# Interface edits in a minibinder against an NAD(P)-binding domain-containing protein

Target, an NAD(P)-binding domain-containing protein: MQIVVLGGTGQMGKLVVEQAKIGGHDVVAAARSTGVDISTGAGLDEAFVGADVVIDVSDHVTNSAKKAIEFFETAAKNIAAAEARAGVKHHVLLSIVNCDDPQLKSFGYYQGKAAQERAVEASGIPFTILPSTQWFEFGEKTIALFGLGPVAMVPRMRSQPIAAKTVAEALVTCAQNGPTGRAPDLAGPEVLEIPAMTREILKYRGRRKWLIPISMPGAGKAMKGGALLPGPGSTTAGPTLKTWLHEN

Starting binder: MTKEEKKEKYIKAKREAIDSIMEKYGLSWDEAKDELELDEEDEEILASVVNLMFDVLDGRDEIF

Structure prediction before any mutation:
């Protein structure tokens, strides 16, 4: 098949592109750096020429609910319109477990993801929505972002983290299987507290830092209380944290 | 504010908050501990630093 990966130059996008090539598909990585702007629609028609499936792993960083909703709704409409013009048969969306949970609504980014899911469902394009839990890779990136010298802030979150590569493999499998609507939540094998996960990563890397656990602004109580955990009927997949550290 | 001014504000606020916490709780650069439980005032200061980080990153295609 010919597969277009929106956000194909990002962390998840590169993994999806790699897994789709291993699966024997022709792959187009689409991103702003390749001339594709989903917020305006620019470059979408060219990117979608001959495309069978679009895998959307594009993202937009904001904590503003208003900005998040506006971006993701506009992008979803532009994408769906271009997919309809090109005759794309299947849209696969990477989403986030429980992004529509009322307990998380104070975290504005999640309201945008929930709006994105609704727009995909209403688009008229055959779809699969794959909700995923947080990735192990976020633990390492959080240290880089929130760190200063011997100290790093870490969010208080109870999660069931998953390897980003496992998510990429699942997205390609969704593309191959055809549209199924909402897929079961995809999660890693272990429930972990993010501060404890971060400490395990630091220990394995031989790094020493003071970890300062903080509540995330807005939805901190919900995130500490398990609102991020997958629902009943979830799929668990991929390595444990320990195994992932040995392989990464 | 310019993007550069936002970055400078975030870095300054982060440094000041961390220095204040290290002094208040008697922490040293040569000591490593697993976790530190903050009082409400310190949590609010760090929450404001996280919001400044989001101001710096706003509109990017990915956080990392």
């Amino acid at each position: 098949m010919q597969i277009v990966v929106l956000g194909g130059t990002g962390q998840m996008g590169k993994l999806v592109v790699e897994q789709a090539k291993i699966g024997g598909h022709d792959v187009v990585a689409a991103a702003r750096s390749t001339g594709v702007d989903i917020s305006t629609g620019a470059g979408l028609d060219e990117a979608f020429v001959g495309a069978d499936v679009v895998i959307d792993v594009s993202d937009h960083v904001t904590n503003s609910a208003k900005k998040a909703i506006e971006f993701f709704e506009t992008a979803a409409k532009n994408i769906a319109a271009a997919e309809a013009r090109a005759g794309v048969k299947h849209h696969v969306l990477l989403s986030i477990v429980n992004c529509d949970d009322p307990q998380l609504k104070s975290f504005g980014y999640y309201q945008g993801k929930a709006a994105q899911e609704r727009a995909v469902e209403a688009s008229g394009i055959p779809f699969t929505i794959l909700p995923s839990t947080q990735w192990f890779e976020f633990g390492e990136k959080t240290i880089a972002l929130f760190g200063l010298g011997p100290v790093a802030m870490v969010p208080r979150m109870r999660s069931q983290p998953i390897a980003a590569k496992t998510v990429a493999e699942a997205l390609v499998t969704c593309a191959q299987n055809g549209p199924t609507g909402r897929a079961p939540d995809l999660a890693g094998p272990e429930v972990l507290e993010i501060p404890a996960m971060t400490r395990e990563i630091l220990k394995y890397r031989g790094r020493r830092k003071w970890l300062i656990p903080i509540s995330m602004p807005g939805a901190g109580k919900a995130m500490k209380g398990g609102a991020l955990l997958p629902g009943p009927g979830s799929t668990t997949a991929g390595p444990t944290l320990k195994t992932w550290l040995h392989e990464n | 504010m310019t993007k550069e001014e936002k970055k400078e504000k975030y870095i300054k606020a982060k440094r000041e908050a961390i220095d204040s916490i290290m002094e208040k709780y008697g922490l040293s650069w040569d000591e490593a501990k697993d976790e530190l439980e903050l009082d409400e005032e310190d949590e609010e200061i760090l929450a404001s630093v996280v919001n400044l980080m989001f101001d710096v990153l706003d509109g990017r295609d990915e956080i990392f």

All structures and outcomes here are computed predictions, and binding has not been measured.

## 1. Variant E31→N/M53→I

E31→N/M53→I ranks far better than the starting binder. In the binder's central loop, E31 hydrogen-bonds to target W210 through its backbone, whereas N31 both hydrogen-bonds to the tryptophan and rests against it. In helix 2, I53 covers target L145 and F146 as methionine does. Neither edit can be credited alone, and both enter the template, the best design so far, on which each new variant is built.

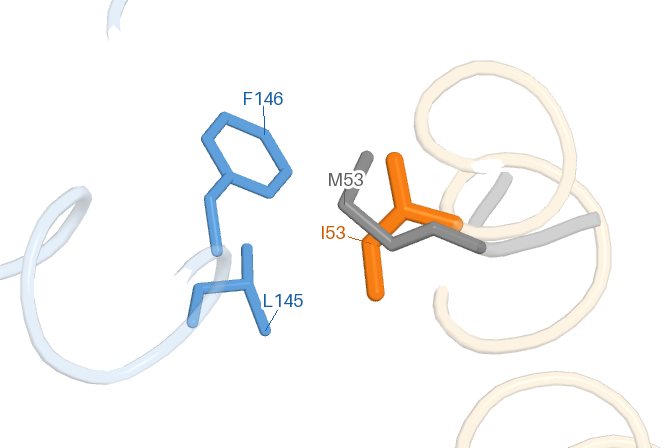
M53→I beside target L145 and F146, with the old side chain gray, the new one orange and target residues blue. In every panel, a dashed line is a polar contact in that particular model; the description keeps to bonds found in a majority of the models.

## 2. Variant D58→L/R60→W

D58→L/R60→W, in the binder's C-terminal tail, is predicted to be strongly deleterious. L58 lies against target V61, T62, N63 and Y109 but cannot keep the salt bridge to target K67. W60 trades a backbone hydrogen bond with target V61 for contact with target L145, and the tail's salt bridge to target R32 disappears. Added hydrophobic contact apparently fails to replace these polar anchors.

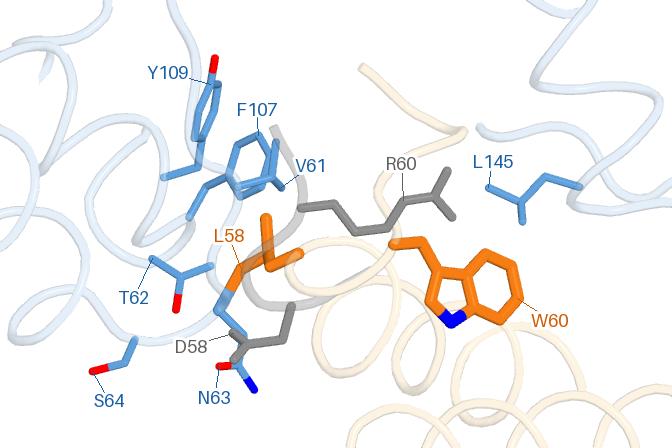
D58→L/R60→W with target V61, T62, N63, Y109 and L145.

## 3. Variant L46→Y/A47→Q

L46→Y/A47→Q is far inferior to the template by the score. In helix 2, Y46 keeps target M153 but exchanges I212 for I214, while Q47 leaves target P217 to hydrogen-bond with the S215 backbone. The central loop loses its links to target R199 and R208, suggesting that the larger side chains shift how the binder sits.

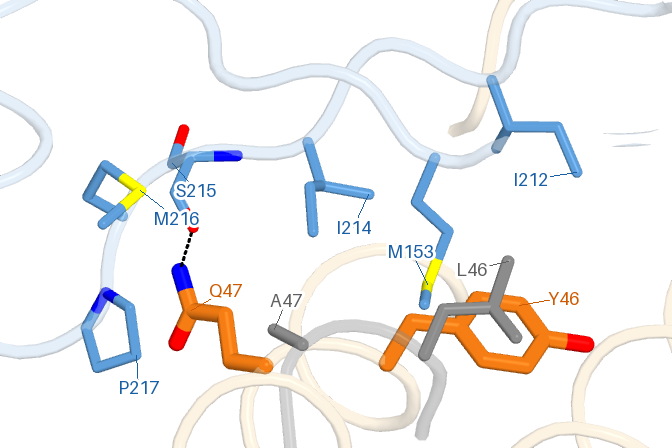
L46→Y/A47→Q with target M153, I212, I214, S215 and P217.

## 4. Variant D30→Q/D61→Q

With D30→Q/D61→Q, the design ranks far worse. In the template, loop residue D30 only grazes target R208, while tail residue D61 forms a salt bridge with target R32. Removing acids near these arginines may be costly, but the variant cannot be placed reliably, so its contacts are unknown.

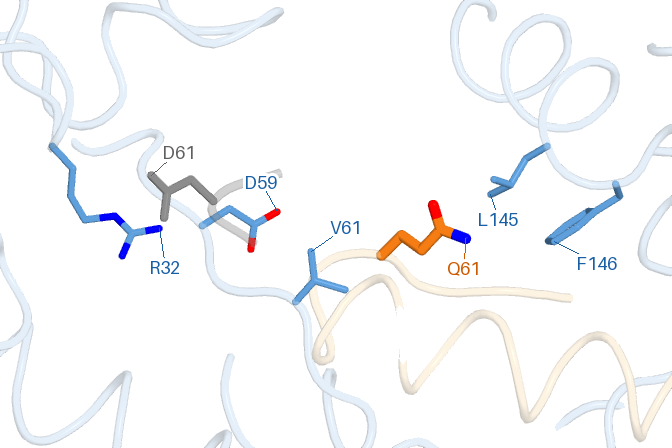
D61→Q, with the variant laid onto the template's pose, near target R32, D59 and V61.

## 5. Variant E43→L/D58→E

The predicted effect of E43→L/D58→E is strongly deleterious. In helix 2, E43 pairs with target R156, touches I214 and hydrogen-bonds to S215, whereas L43 finds no stable partner. In the tail, E58 preserves the aspartate's bonds to target T62 and K67, making the leucine the likelier cause.

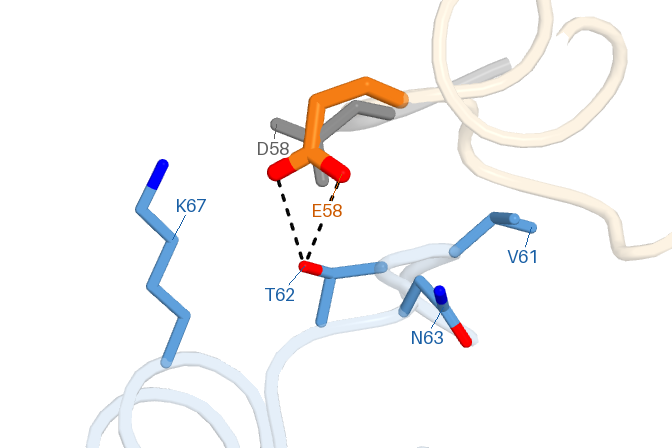
D58→E with target V61, T62, N63 and K67.

## 6. Variant E37→D/G59→V

E37→D/G59→V ranks far worse than the template. The shortened loop acid still pairs with target R156. In the tail, however, positions 59 and 60 both lose their backbone hydrogen bonds to target V61, and binder D61 releases target R32. The tail may need a backbone shape that glycine allows and branched valine resists.

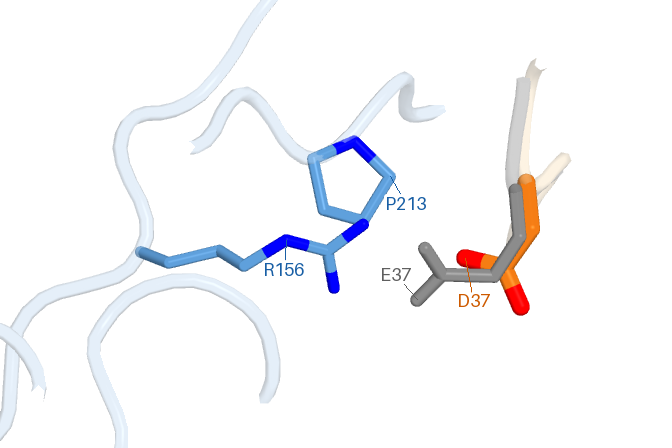
E37→D beside target R156 and P213.

## 7. Variant I18→L/I53→N

By the score, I18→L/I53→N is inferior. In helix 1, L18 meets the same target residues as isoleucine: L148, V151 and M153. Binder N53 likewise stays on target L145 and F146. Placing a polar amide against that hydrophobic pair is a plausible cost, although the changed shape at position 18 may contribute.

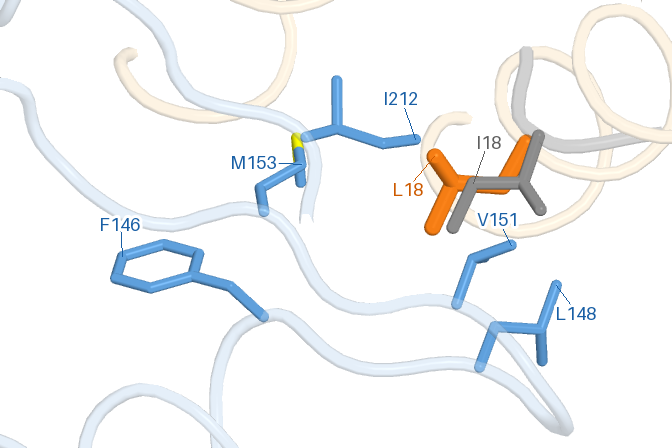
I18→L among target L148, V151 and M153.

## 8. Variant Y10→F/F64→H

Y10→F/F64→H is predicted to be highly deleterious. Without its hydroxyl, residue 10 in helix 1 cannot hydrogen-bond to the backbone of target L145. At the binder's C terminus, F64 nestles against target F138, K141 and L145, while the more polar histidine makes no lasting contact. Either loss could account for the decline.

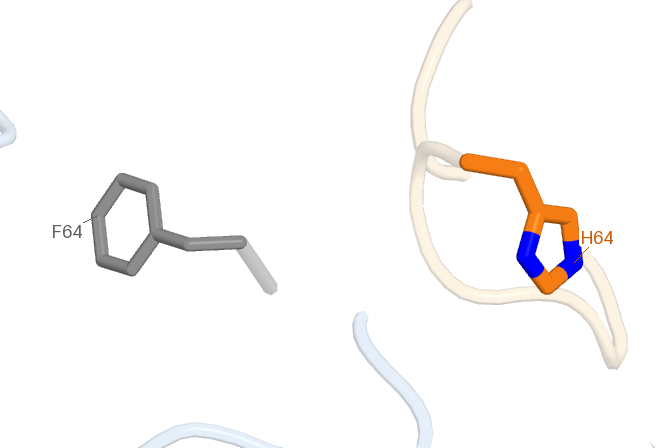
F64→H, with the old binder laid onto the new pose and no target residue close enough to draw.

## 9. Variant D61→K/F64→W

The tail edits D61→K/F64→W rank worse. Charge reversal replaces the salt bridge to target R32 with simple contact at target D59. W64 retains target F138 but loses K141 and L145, so the larger ring may fit this surface less well.

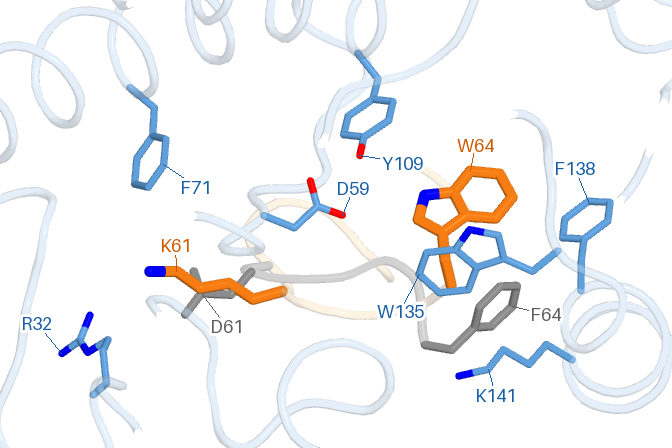
D61→K/F64→W, with the old binder laid onto the new pose, near target R32, D59, F138 and K141.

## 10. Variant D34→G/D58→E

D34→G/D58→E is superior by the score and becomes the template. G34 keeps the central loop's backbone hydrogen bond to target L211, which needs no side chain. E58 retains the bonds to target T62 and K67, and its longer chain also leans on T62. That contact or a more relaxed loop could explain the gain; the pairing does not separate them.

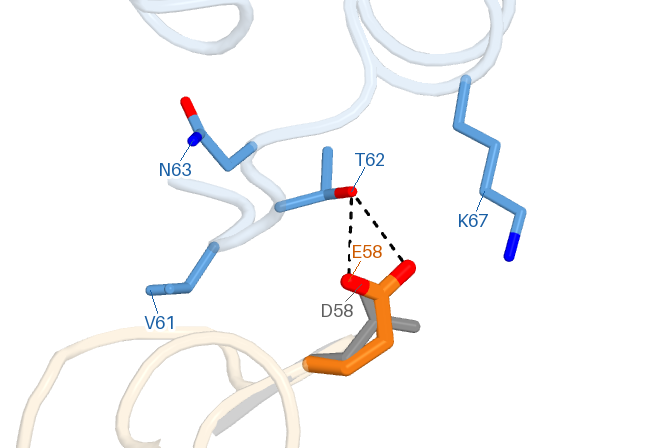
D58→E near target T62, N63 and K67.

## 11. Variant K14→M/D30→E

K14→M/D30→E ranks far worse. In helix 1, K14 hydrogen-bonds to the backbone of target L145 and G147. Methionine touches target F146 and M153 but cannot donate those bonds, and binder Y10 loses its own bond to L145. The loop gains a backbone hydrogen bond from E30 to target R208, which seems insufficient compensation.

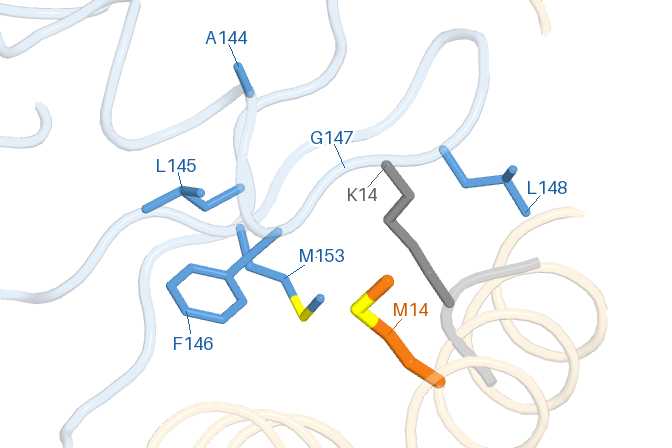
K14→M with target L145, F146, G147 and M153.

## 12. Variant F54→Y/R60→A

F54→Y/R60→A is predicted to be neutral, and the template is kept. Either aromatic ring in helix 2 lies against target N63 and F107. In the tail, A60 maintains the backbone hydrogen bond to target V61 and also packs against it, suggesting that the arginine side chain is dispensable.

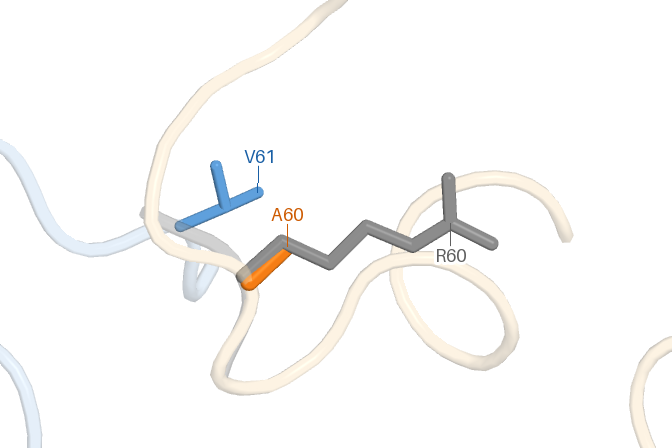
R60→A beside target V61.

## 13. Variant N31→S/V50→L

N31→S/V50→L is inferior by the score. S31 still touches target W210 but loses the hydrogen bond, and binder K33 and L36 also lose contact with that residue. In helix 2, L50 adds target I214 to valine's partners F146, M153 and M216. A looser loop around W210 may outweigh the extra packing.

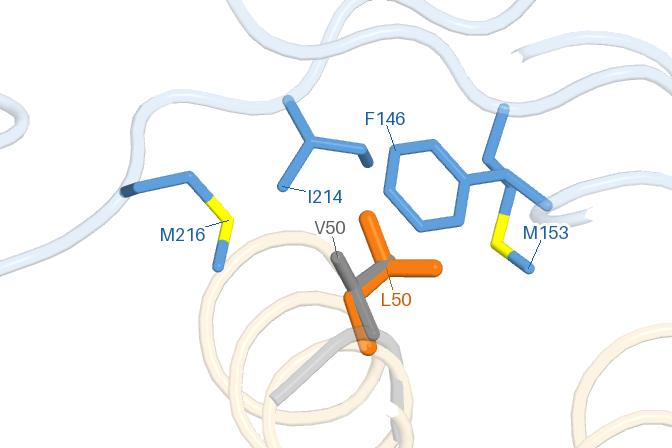
V50→L among target F146, M153, I214 and M216.

## 14. Variant E35→I/E62→D

E35→I/E62→D is predicted to be beneficial, and both edits join the template. In the central loop, I35 gives up a salt bridge to target R199 and instead packs against target P195, R199 and P213. In the tail, D62 loses glutamate's hydrogen bond to the target Q11 backbone. The gain therefore probably reflects isoleucine's fit to the nonpolar proline rings, though that edit is not isolated.

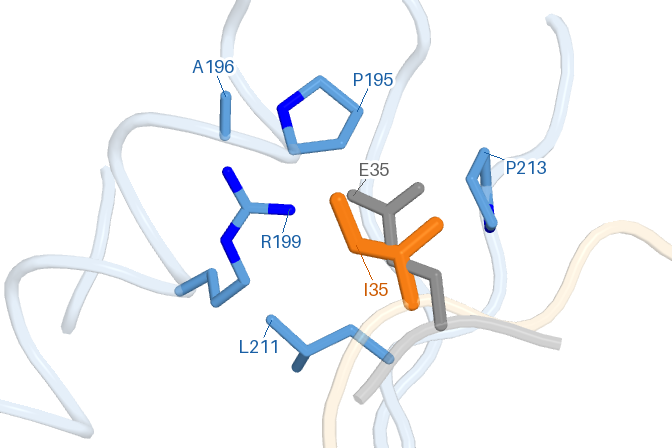
E35→I with target P195, R199 and P213.

## 15. Variant G34→D/I35→E

G34→D/I35→E, which restores two starting loop residues, ranks worse. The backbone bond from position 34 to target L211 persists, but E35 touches only target P213, losing P195 and R199. This supports a preference for a hydrophobic residue at 35, without excluding a role for glycine at 34.

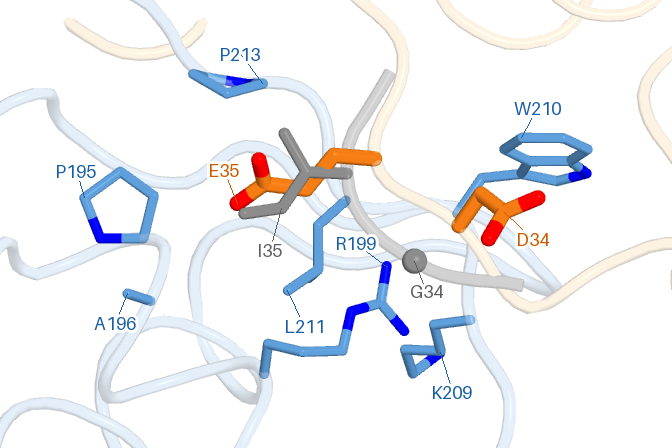
G34→D/I35→E with target P195, R199, L211 and P213.

## 16. Variant I18→V/E43→D

By the score, I18→V/E43→D is far inferior. In the template's helices, I18 covers target L148 and V151, and E43 bonds to target R156 and S215. Each replacement is one carbon smaller and may fall short of these partners, but the variant's placement is too uncertain to confirm this.

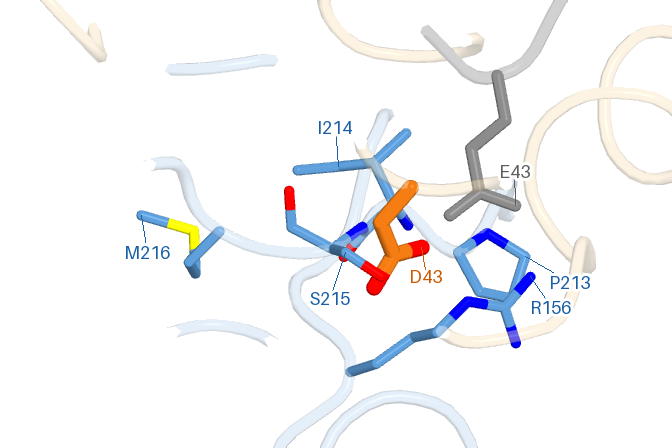
E43→D, with the variant laid onto the template's pose, near target R156, I214 and S215.

## 17. Variant M22→L/A47→L

The prediction for M22→L/A47→L is strongly deleterious. In helix 1, L22 keeps target P150 but loses V151. In helix 2, L47 presses on target I214 and P217, which alanine only brushes. Binder K14 also leaves target F146 and M153, so lost reach at 22 or added bulk at 47 may displace the helices.

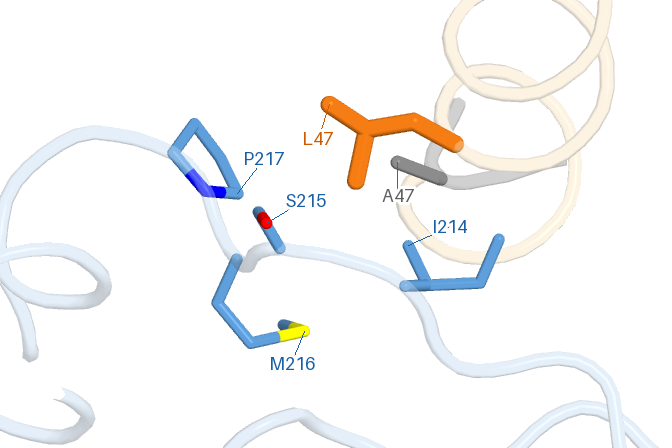
A47→L beside target I214, S215, M216 and P217.

## 18. Variant K33→E/R60→E

K33→E/R60→E ranks about the same as the template and is not carried forward. Loop residue 33 still rests on target W210, and tail residue 60 keeps its backbone bond to target V61. Neither contact requires a positive charge, which probably explains the tolerance.

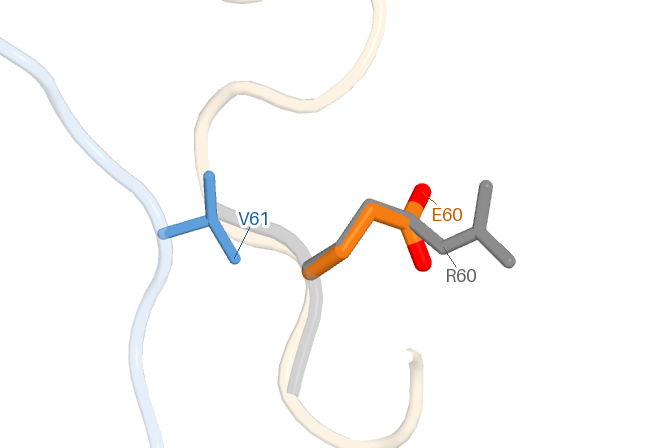
R60→E beside target V61.

## Final design and target preferences

The best design is variant 14, which carries E31→N/D34→G/E35→I/M53→I/D58→E/E62→D. It ranks far better than the starting binder, and its interface is predicted with confidence.

Final binder: MTKEEKKEKYIKAKREAIDSIMEKYGLSWDNAKGILELDEEDEEILASVVNLIFDVLEGRDDIF

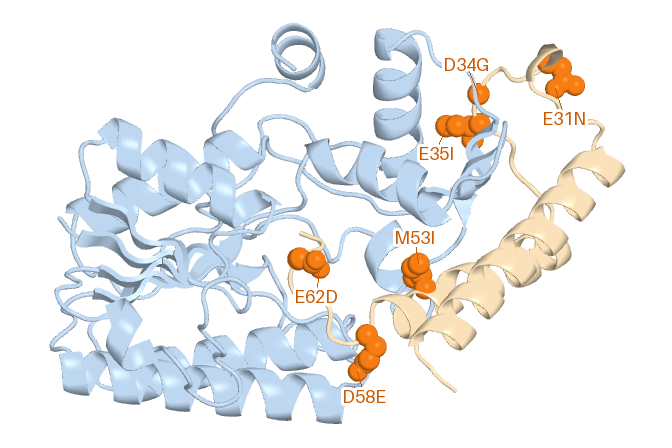
The final complex, with the target pale blue, the binder pale orange and side chains that differ from the start as orange spheres.

Because the edits come in pairs, preferences at single positions are inferences. On the binder's helices, the predictions favor hydrophobic I18, M22, L46, V50 and I53 against the target patch around F146, L148, V151, M153 and I212. They also favor hydrogen-bond donors at binder positions 10 and 14 for the target backbone at L145 and G147, and glutamate at 43 for target R156 and S215.

In the central loop, the favored residues are asparagine at 31 against target W210, glycine at 34 beside target L211, and isoleucine at 35 against target P195 and P213. In the tail, they are acids at 58 and 61 for target K67 and R32, glycine at 59 and phenylalanine at 64. Binder position 33 appears to tolerate glutamate, 54 tyrosine, and 60 alanine or glutamate.

The predictions disfavor removing the polar anchors at binder positions 10, 14, 43, 58 and 61, shortening 18 and 43, placing a polar residue at 53, or adding bulk at 46, 47 and 59. Extra hydrophobic contact is not enough in variants that also lose these anchors or loosen the central loop.